# Designing a minibinder for a DUF1364 protein

How can a small protein cover a surface that mixes greasy side chains, charged groups and exposed backbone? This site on a DUF1364 domain-containing protein from Burkholderiales presents all three, and any polar group that loses its water needs a new partner.

Target sequence: MTARLIGIPKPQTFRSEKLRRAVATLPCQACGRSGSTQAAHANMGKGMGIKASDALVAALCTKCHSELDQGGKMSKVARREFEAEMVLKTYVALIEAGVIGVLK

Starting binder: QNSYRDFRAALYAFLIRLENRFKNLLERLKERKKKKKKDDDDDDDDDEALERTRSAYQLAKKIREIFERQAKEANGGKSPDDFELYVRD

Folding the sequences together gives this model.
């Protein structure tokens, strides 16, 4: 067991068009391009026992998103690590923009 | 159908598991480098992989700590039993 946590909730499917739209306003977290960002759903949650969710999305432009979906150049392990990094960078950007946070 | 509690459930559990995964990977990469005793400890590929993993671990930890700090601030400076995450327009 790692860092102390404030109650670990049961995993649940989360859907939010609002979140997906906010993600689409960010620059691509892989290449920095603006104007074509999509909310790219990550697949690494499935390997971690987490159901598919709009919470598991990365801000990727259409090119980077397509390359990720096609695979080919990366091992499955490397692809999952890249997806995870992109999700994390996306959430840092959302927090800094004030789009997400703890509800008071 | 989605509540702010559902958002916390989807994201916070994921962050915890991801932080643990990168921490474990970081330890494996450190052990692999030490056990191999390569003559070329400056191999850029090994060093790049280690740094990428360290950076990802630090990102996951940073996000978790931000949420925990915000949760304490919302609960009078004390860790709450529970909190909710919002999504704003």
């Amino acid at each position: 067991m790692t860092a102390r946590l404030i109650g670990i909730p049961k995993p649940q499917t989360f859907r939010s068009e609002k979140l997906r739209r906010a993600v689409a306003t960010l620059p691509c977290q892989a290449c920095g391009r603006s104007g074509s960002t999509q909310a790219a759903h990550a697949n690494m949650g499935k390997g971690m026992g987490i159901k598919a969710s709009d919470a598991l999305v990365a801000a990727l432009c259409t090119k980077c998103h397509s390359e990720l979906d096609q695979g080919g150049k990366m091992s499955k392990v490397a692809r999952r690590e890249f997806e995870a990094e992109m999700v994390l960078k996306t959430y840092v950007a959302l927090i800094e923009a004030g789009v997400i946070g703890v509800l008071k | 159908q989605n509540s702010y509690r559902d958002f916390r459930a989807a994201l916070y559990a994921f962050l915890i598991r991801l932080e643990n995964r990168f921490k474990n990977l970081l330890e494996r990469l450190k052990e692999r480098k030490k056990k191999k005793k390569k003559d070329d400890d400056d191999d850029d590929d090994d060093d790049e992989a280690l740094e990428r993993t360290r950076s990802a671990y630090q990102l996951a930890k940073k996000i978790r700590e931000i949420f925990e700090r915000q949760a304490k601030e919302a609960n009078g400076g004390k860790s709450p039993d529970d909190f909710e995450l919002y999504v704003r327009d």

The binder begins with two helices against the target and a short strand paired with the backbone around target Gly101. Every structure and binding outcome here is computed, not measured. Each variant makes one substitution in the parent sequence, meaning the best design so far, and replaces it only if predicted to be better.

## E19Q

Problem: In which direction, if any, does E19Q move predicted binding?

Solution: There is no clear change. Neither glutamate nor glutamine at this first-helix position keeps steady contact with the target, so the charge appears to matter little.

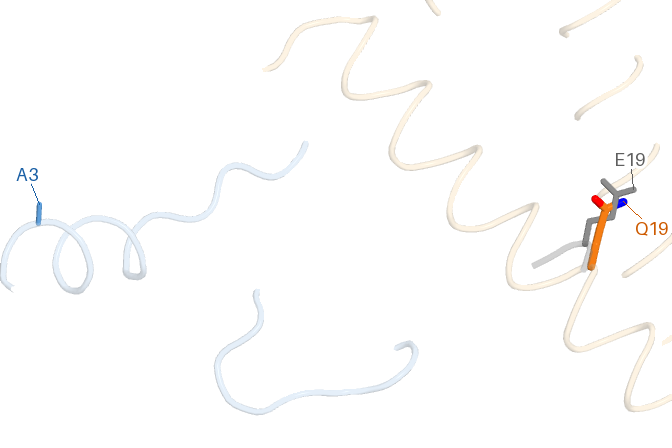
E19Q and target Ala3, with the old side chain gray, the new one orange and target residues blue. In every panel, a dashed line is a polar contact in that particular model; the text counts only contacts that most of the models share.

## A60M

Problem: Which way is A60M expected to shift affinity?

Solution: Downward; predicted affinity drops sharply. Ala60, in the binder's second helix, rests against target Leu88. Methionine instead meets target Leu56 in a different binding arrangement, suggesting that the original fit has no room for a long side chain.

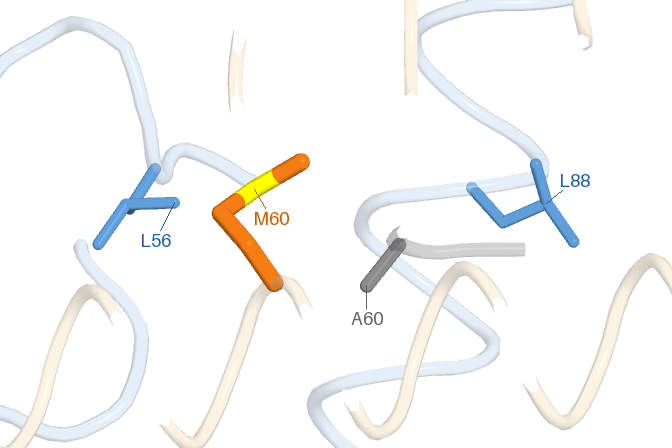
A60M with target Leu56 and Leu88.

## Y86K

Problem: Is the Y86K variant worse at binding than the parent sequence?

Solution: Yes, it is predicted to be worse. Tyr86, on the binder's strand, lies along target Val99 through Leu103 and pairs its backbone with target Gly101. Lysine holds no steady contact, the binder shifts, and contacts from both helices disappear. The broad ring probably helps seat the strand.

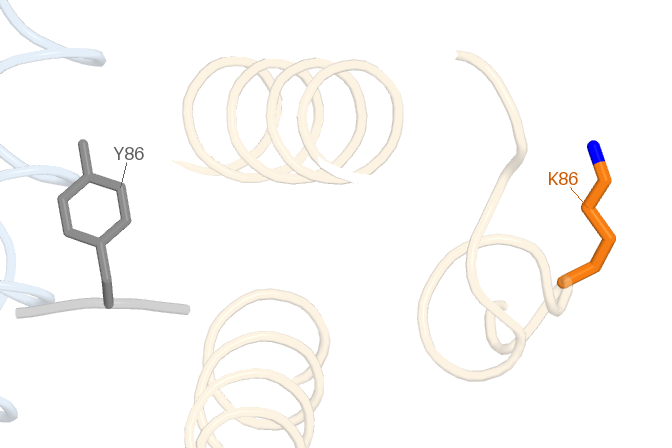
Y86K, with the old binder overlaid on the new pose.

## L11R

Problem: Is the L11R variant better, worse or tied?

Solution: Worse, by prediction. Leu11 in the binder's first helix touches target Tyr91, whereas arginine meets target Ala55. New contacts form elsewhere, but binder Phe7 loses target Leu19 and binder Val87 loses its hydrogen bond to target Lys18. A charged group may suit this hydrophobic patch poorly.

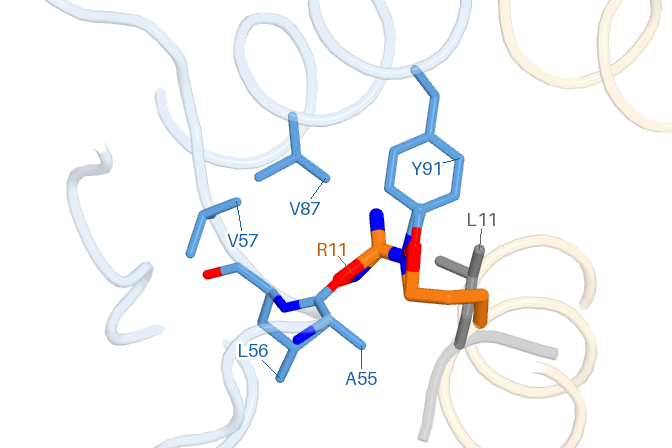
L11R with target Ala55, Leu56, Val57, Val87 and Tyr91.

## F22N

Problem: Is binding preserved in the F22N variant?

Solution: No, modelled binding is greatly reduced. Phe22 in the binder's first helix sits against target Ala84. The smaller, polar asparagine finds no lasting partner and the binder docks differently, so the ring may help set the helix's position.

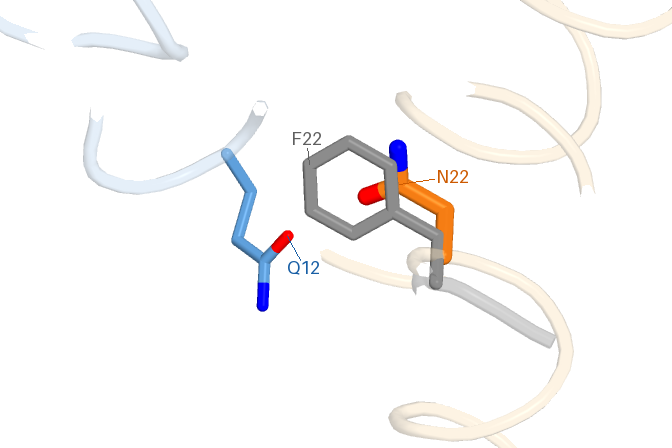
F22N with target Gln12, the old binder overlaid on the new pose.

## F83L

Problem: In which direction, if any, does F83L move binding?

Solution: Downward; predicted binding deteriorates severely. Phe83, in the loop before the binder's strand, contacts target Val102. With leucine, the binder cannot be placed reliably, which suggests that hydrophobicity alone is insufficient here.

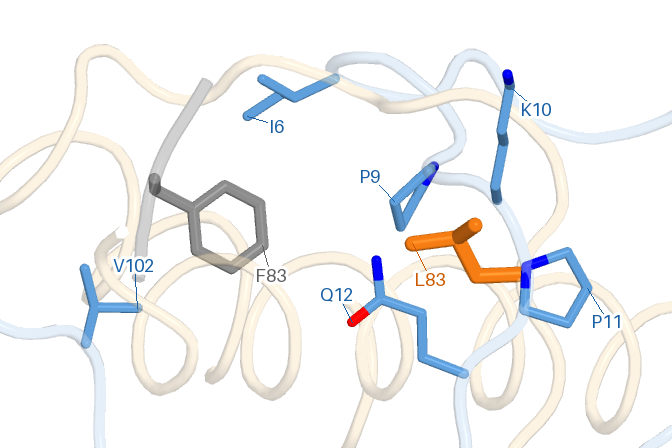
F83L overlaid on the earlier pose, with target residues including Ile6, Pro9 and Val102.

## E84P

Problem: Which way is E84P expected to shift affinity?

Solution: Downward, by a large predicted margin. Binder loop residue Glu84 leans on target Leu103, and their backbones share a hydrogen bond. Proline loses both interactions, the binder shifts, and its Phe7 and Phe67 lose some contacts. Proline's constrained backbone and missing amide hydrogen plausibly disrupt the pairing.

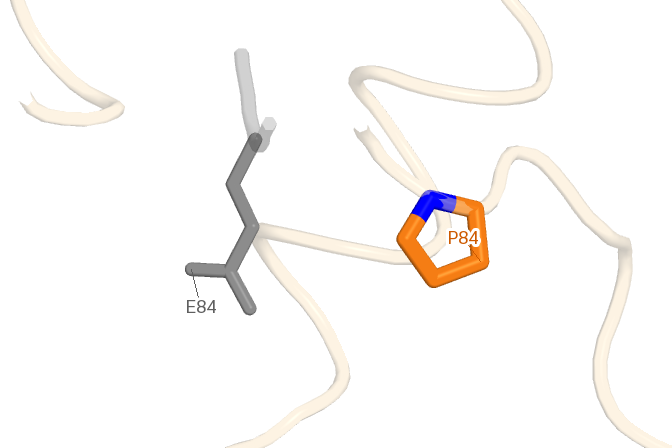
E84P, with the old binder overlaid on the new pose.

## F83W

Problem: Does the F83W variant bind less well than the parent sequence?

Solution: Yes, computed binding is worse. Tryptophan fails to keep phenylalanine's contact with target Val102. Elsewhere, contacts are gained with target Glu81 and Glu85 and lost with target Lys18, Leu19 and Leu103. The double ring may be too bulky for this loop position.

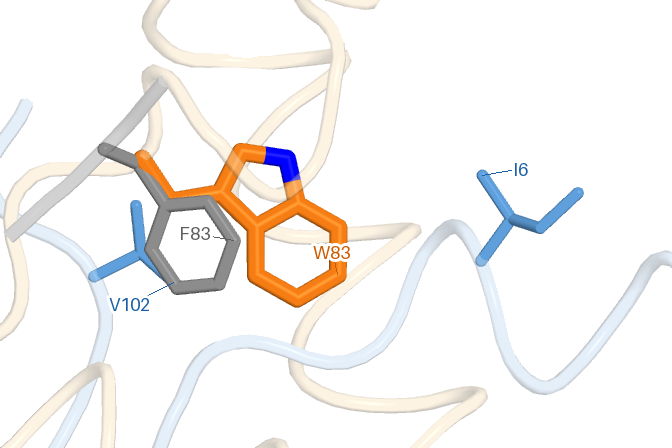
F83W with target Ile6 and Val102.

## A10E

Problem: Does the A10E variant rate as better, worse or tied?

Solution: Better, by prediction. Ala10 in the binder's first helix only grazes the target. Glutamate reaches target Phe14, lying against it and hydrogen bonding to its backbone, and also bonds to target Ser53. Satisfying these polar loop groups probably explains the gain. A10E is carried forward.

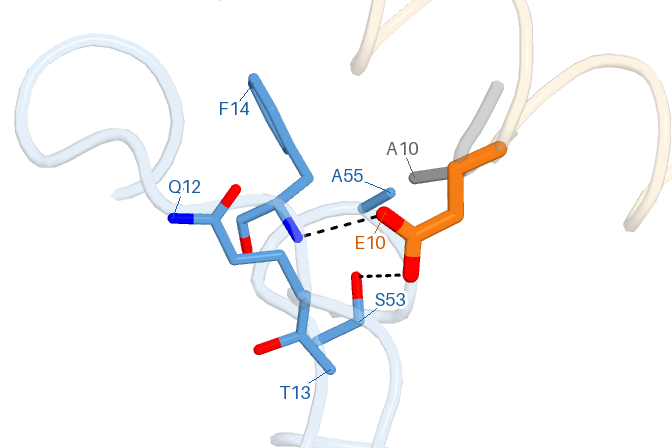
A10E with target Gln12, Thr13, Phe14, Ser53 and Ala55.

## R88P

Problem: Does the R88P variant preserve binding?

Solution: No, predicted binding falls steeply. Arg88, just past the binder's strand, touches target Val99 and pairs with its backbone. Proline yields no dependable model of the complex, perhaps because it cannot donate a backbone hydrogen bond.

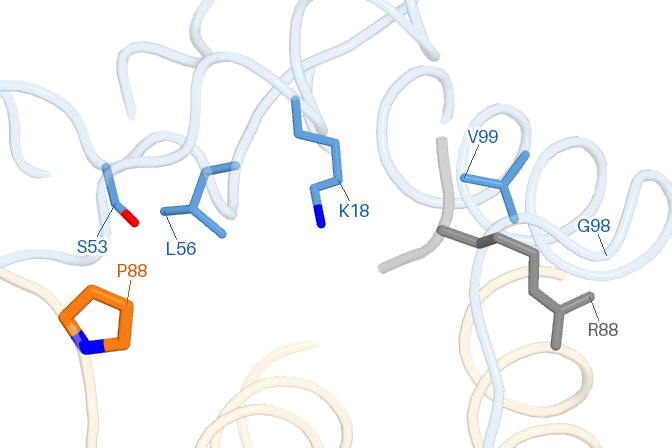
R88P overlaid on the earlier pose, with target residues including Lys18, Gly98 and Val99.

## I63M

Problem: In which direction, if any, does I63M change binding?

Solution: Downward; modelled binding is far poorer. Ile63 in the binder's second helix nestles among target Leu88, Val92 and Ile95. Methionine trades target Leu88 for Tyr91, while binder Phe67 loses target Ile100 and Val102. Both side chains are hydrophobic, so isoleucine's branched shape probably matters.

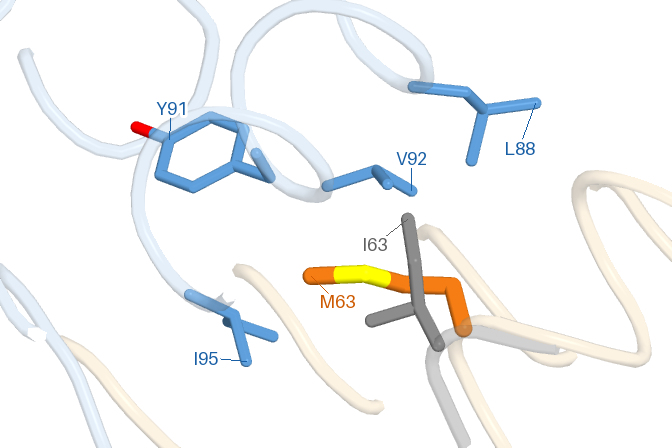
I63M with target Leu88, Tyr91, Val92 and Ile95.

## L85G

Problem: Which way should L85G shift affinity?

Solution: Downward; a large drop is predicted. Leu85 on the binder's strand contacts target Val102, and the glycine variant has no trustworthy placement. Removing the side chain likely costs both hydrophobic contact and strand rigidity.

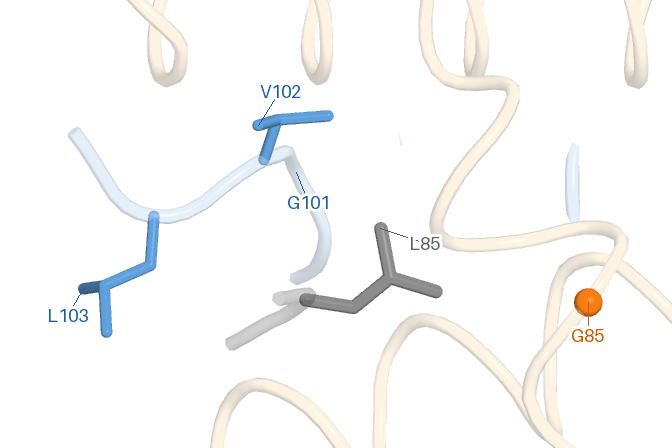
L85G overlaid on the earlier pose, with target Gly101, Val102 and Leu103.

## S3I

Problem: Is the S3I variant worse at binding than the parent sequence?

Solution: No, the predictions are comparable. Early in the binder's first helix, serine and isoleucine both merely brush target Phe14. The salt bridge from binder Arg21 to target Glu81 disappears without evident cost.

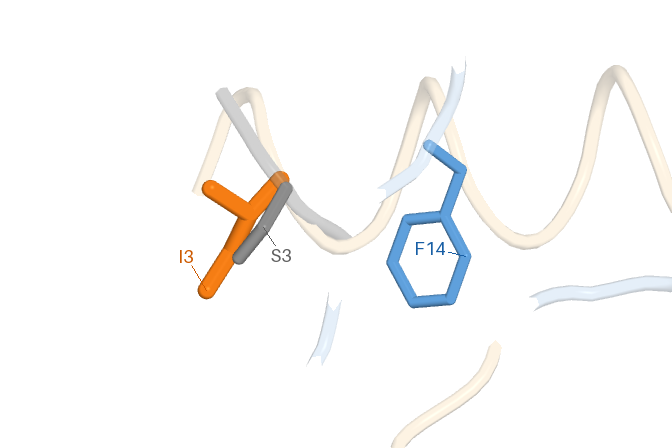
S3I with target Phe14.

## A56R

Problem: Is the A56R variant better, worse or tied?

Solution: Better in computed binding. Ala56 in the binder's second helix touches target Glu85. Arginine lies against both target Glu81 and Glu85 and forms salt bridges with them, while binder Phe14 gains contact with target Ala84. A long, positive side chain appears to complement this acidic helix face. A56R joins A10E in the parent sequence.

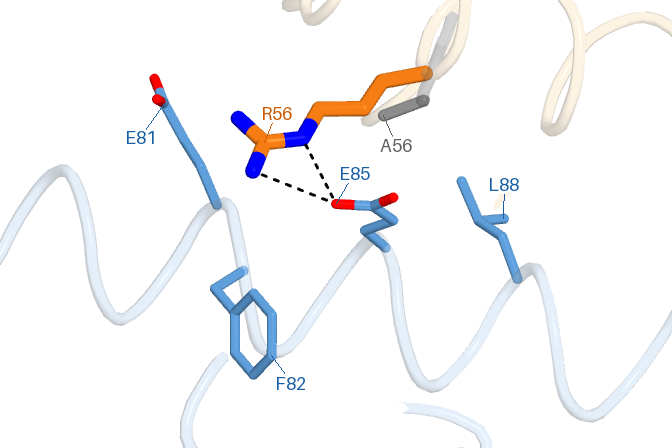
A56R with target Glu81, Phe82, Glu85 and Leu88.

## Q1N

Problem: Is binding preserved in the Q1N variant?

Solution: Yes, predicted binding is essentially preserved. Neither amide at the binder's N-terminus engages the target steadily. Binder Asp89 loses contact with target Lys18, apparently with little effect.

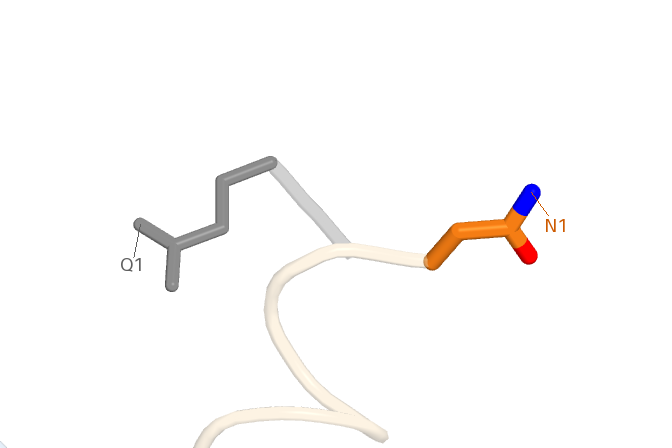
Q1N, with the old binder overlaid on the new pose.

## S3A

Problem: In which direction, if any, does S3A move binding?

Solution: No change is predicted. Like serine and isoleucine, alanine only skims target Phe14, so this binder position seems peripheral.

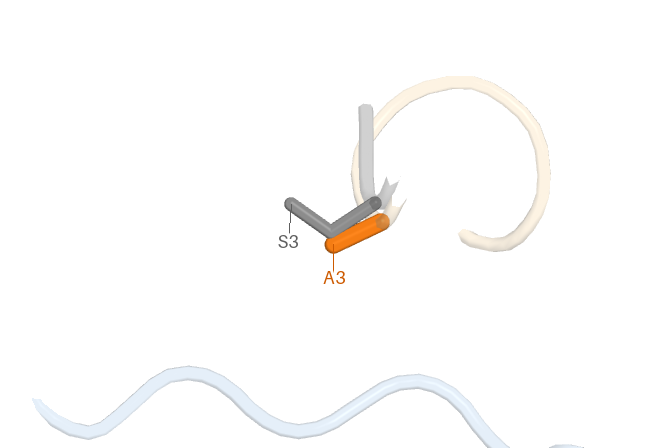
The S3A substitution in close-up.

## F83Y

Problem: Which way is F83Y expected to shift affinity?

Solution: Neither way; predicted affinity is about the same. Tyrosine keeps the binder loop's contact with target Val102. Since leucine and tryptophan both fare worse than phenylalanine, a single aromatic ring appears to fit best.

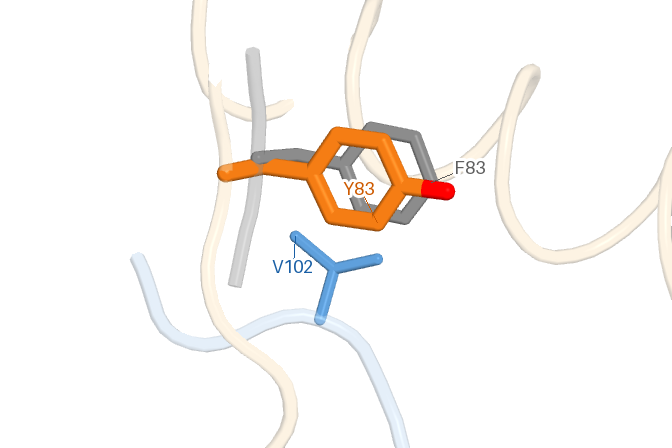
F83Y with target Val102.

## E10N

Problem: Does the E10N variant bind less well than the parent sequence?

Solution: No, modelled binding is comparable. Asparagine keeps the hydrogen bonds to target Ser53 and the Phe14 backbone, adds one to the target Gln12 backbone and loses contact with target Thr13. Other contacts come and go. Hydrogen bonding therefore seems more important here than negative charge. The parent sequence keeps Glu10.

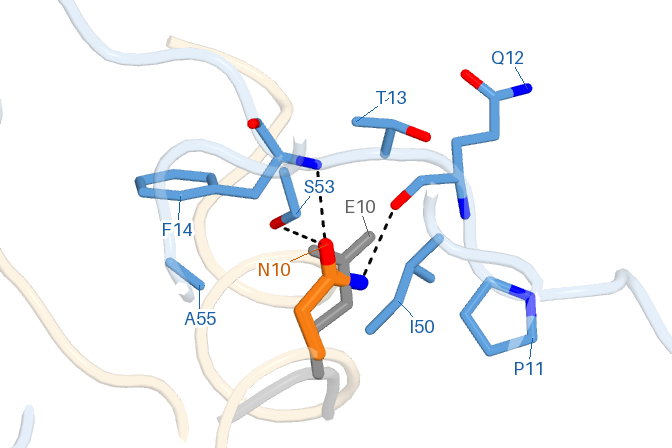
E10N with target residues including Gln12, Thr13, Phe14 and Ser53.

## F67S

Problem: Does the F67S variant rate as better, worse or tied?

Solution: Far worse, by prediction. Phe67 in the binder's second helix spans target Ile95, Ile100 and Val102. Serine gives no reliable bound arrangement, probably because it is too small and polar to cover this patch between the target's helix and strand.

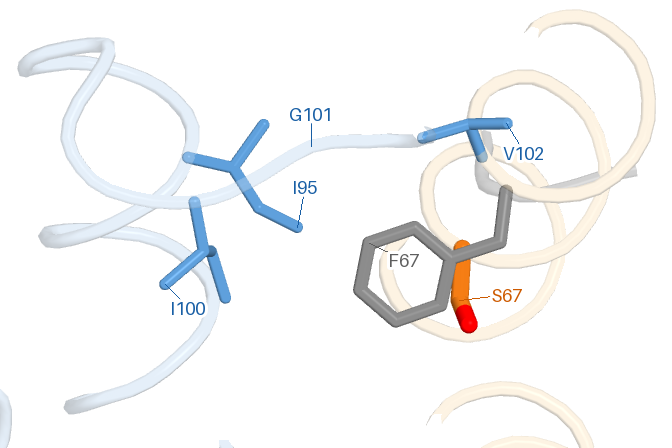
F67S overlaid on the earlier pose, with target Ile95, Ile100, Gly101 and Val102.

## The design with A10E and A56R

The best design overall carries A10E and A56R. It is predicted to bind far better than the start, and its interface is modelled with confidence.

Final binder: QNSYRDFRAELYAFLIRLENRFKNLLERLKERKKKKKKDDDDDDDDDEALERTRSRYQLAKKIREIFERQAKEANGGKSPDDFELYVRD

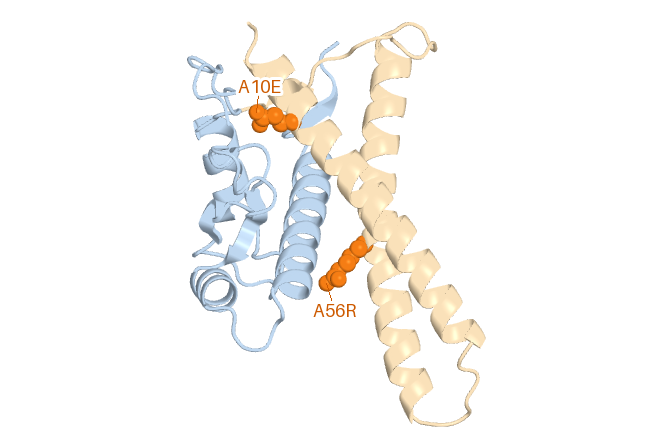
The final complex, with the target pale blue, the binder pale orange and the A10E and A56R side chains as orange spheres.

## What this target wants from a binder

The predictions favor a closely fitted hydrophobic center. On the binder, that means small Ala60 against target Leu88, branched Ile63 against target Leu88 and Val92, aromatic Phe67 across target Ile95, Ile100 and Val102, and nonpolar Leu11 and Phe22 on the first helix.

They also favor backbone pairing from binder Glu84, Tyr86 and Arg88 to target Leu103, Gly101 and Val99, respectively. The Tyr86 ring, Leu85 and a phenylalanine or tyrosine at binder position 83 appear to support it.

The predicted gains come from polar contacts: a hydrogen-bonding glutamate or asparagine at binder position 10 for target Phe14 and Ser53, and arginine at binder position 56 for target Glu81 and Glu85. The substitutions tried at binder positions 1, 3 and 19 make little difference.

The predictions argue against proline or glycine in the binder's pairing segment, methionine at positions 60 and 63, leucine or tryptophan at 83, and polar or charged replacements for its Leu11, Phe22, Phe67 and Tyr86.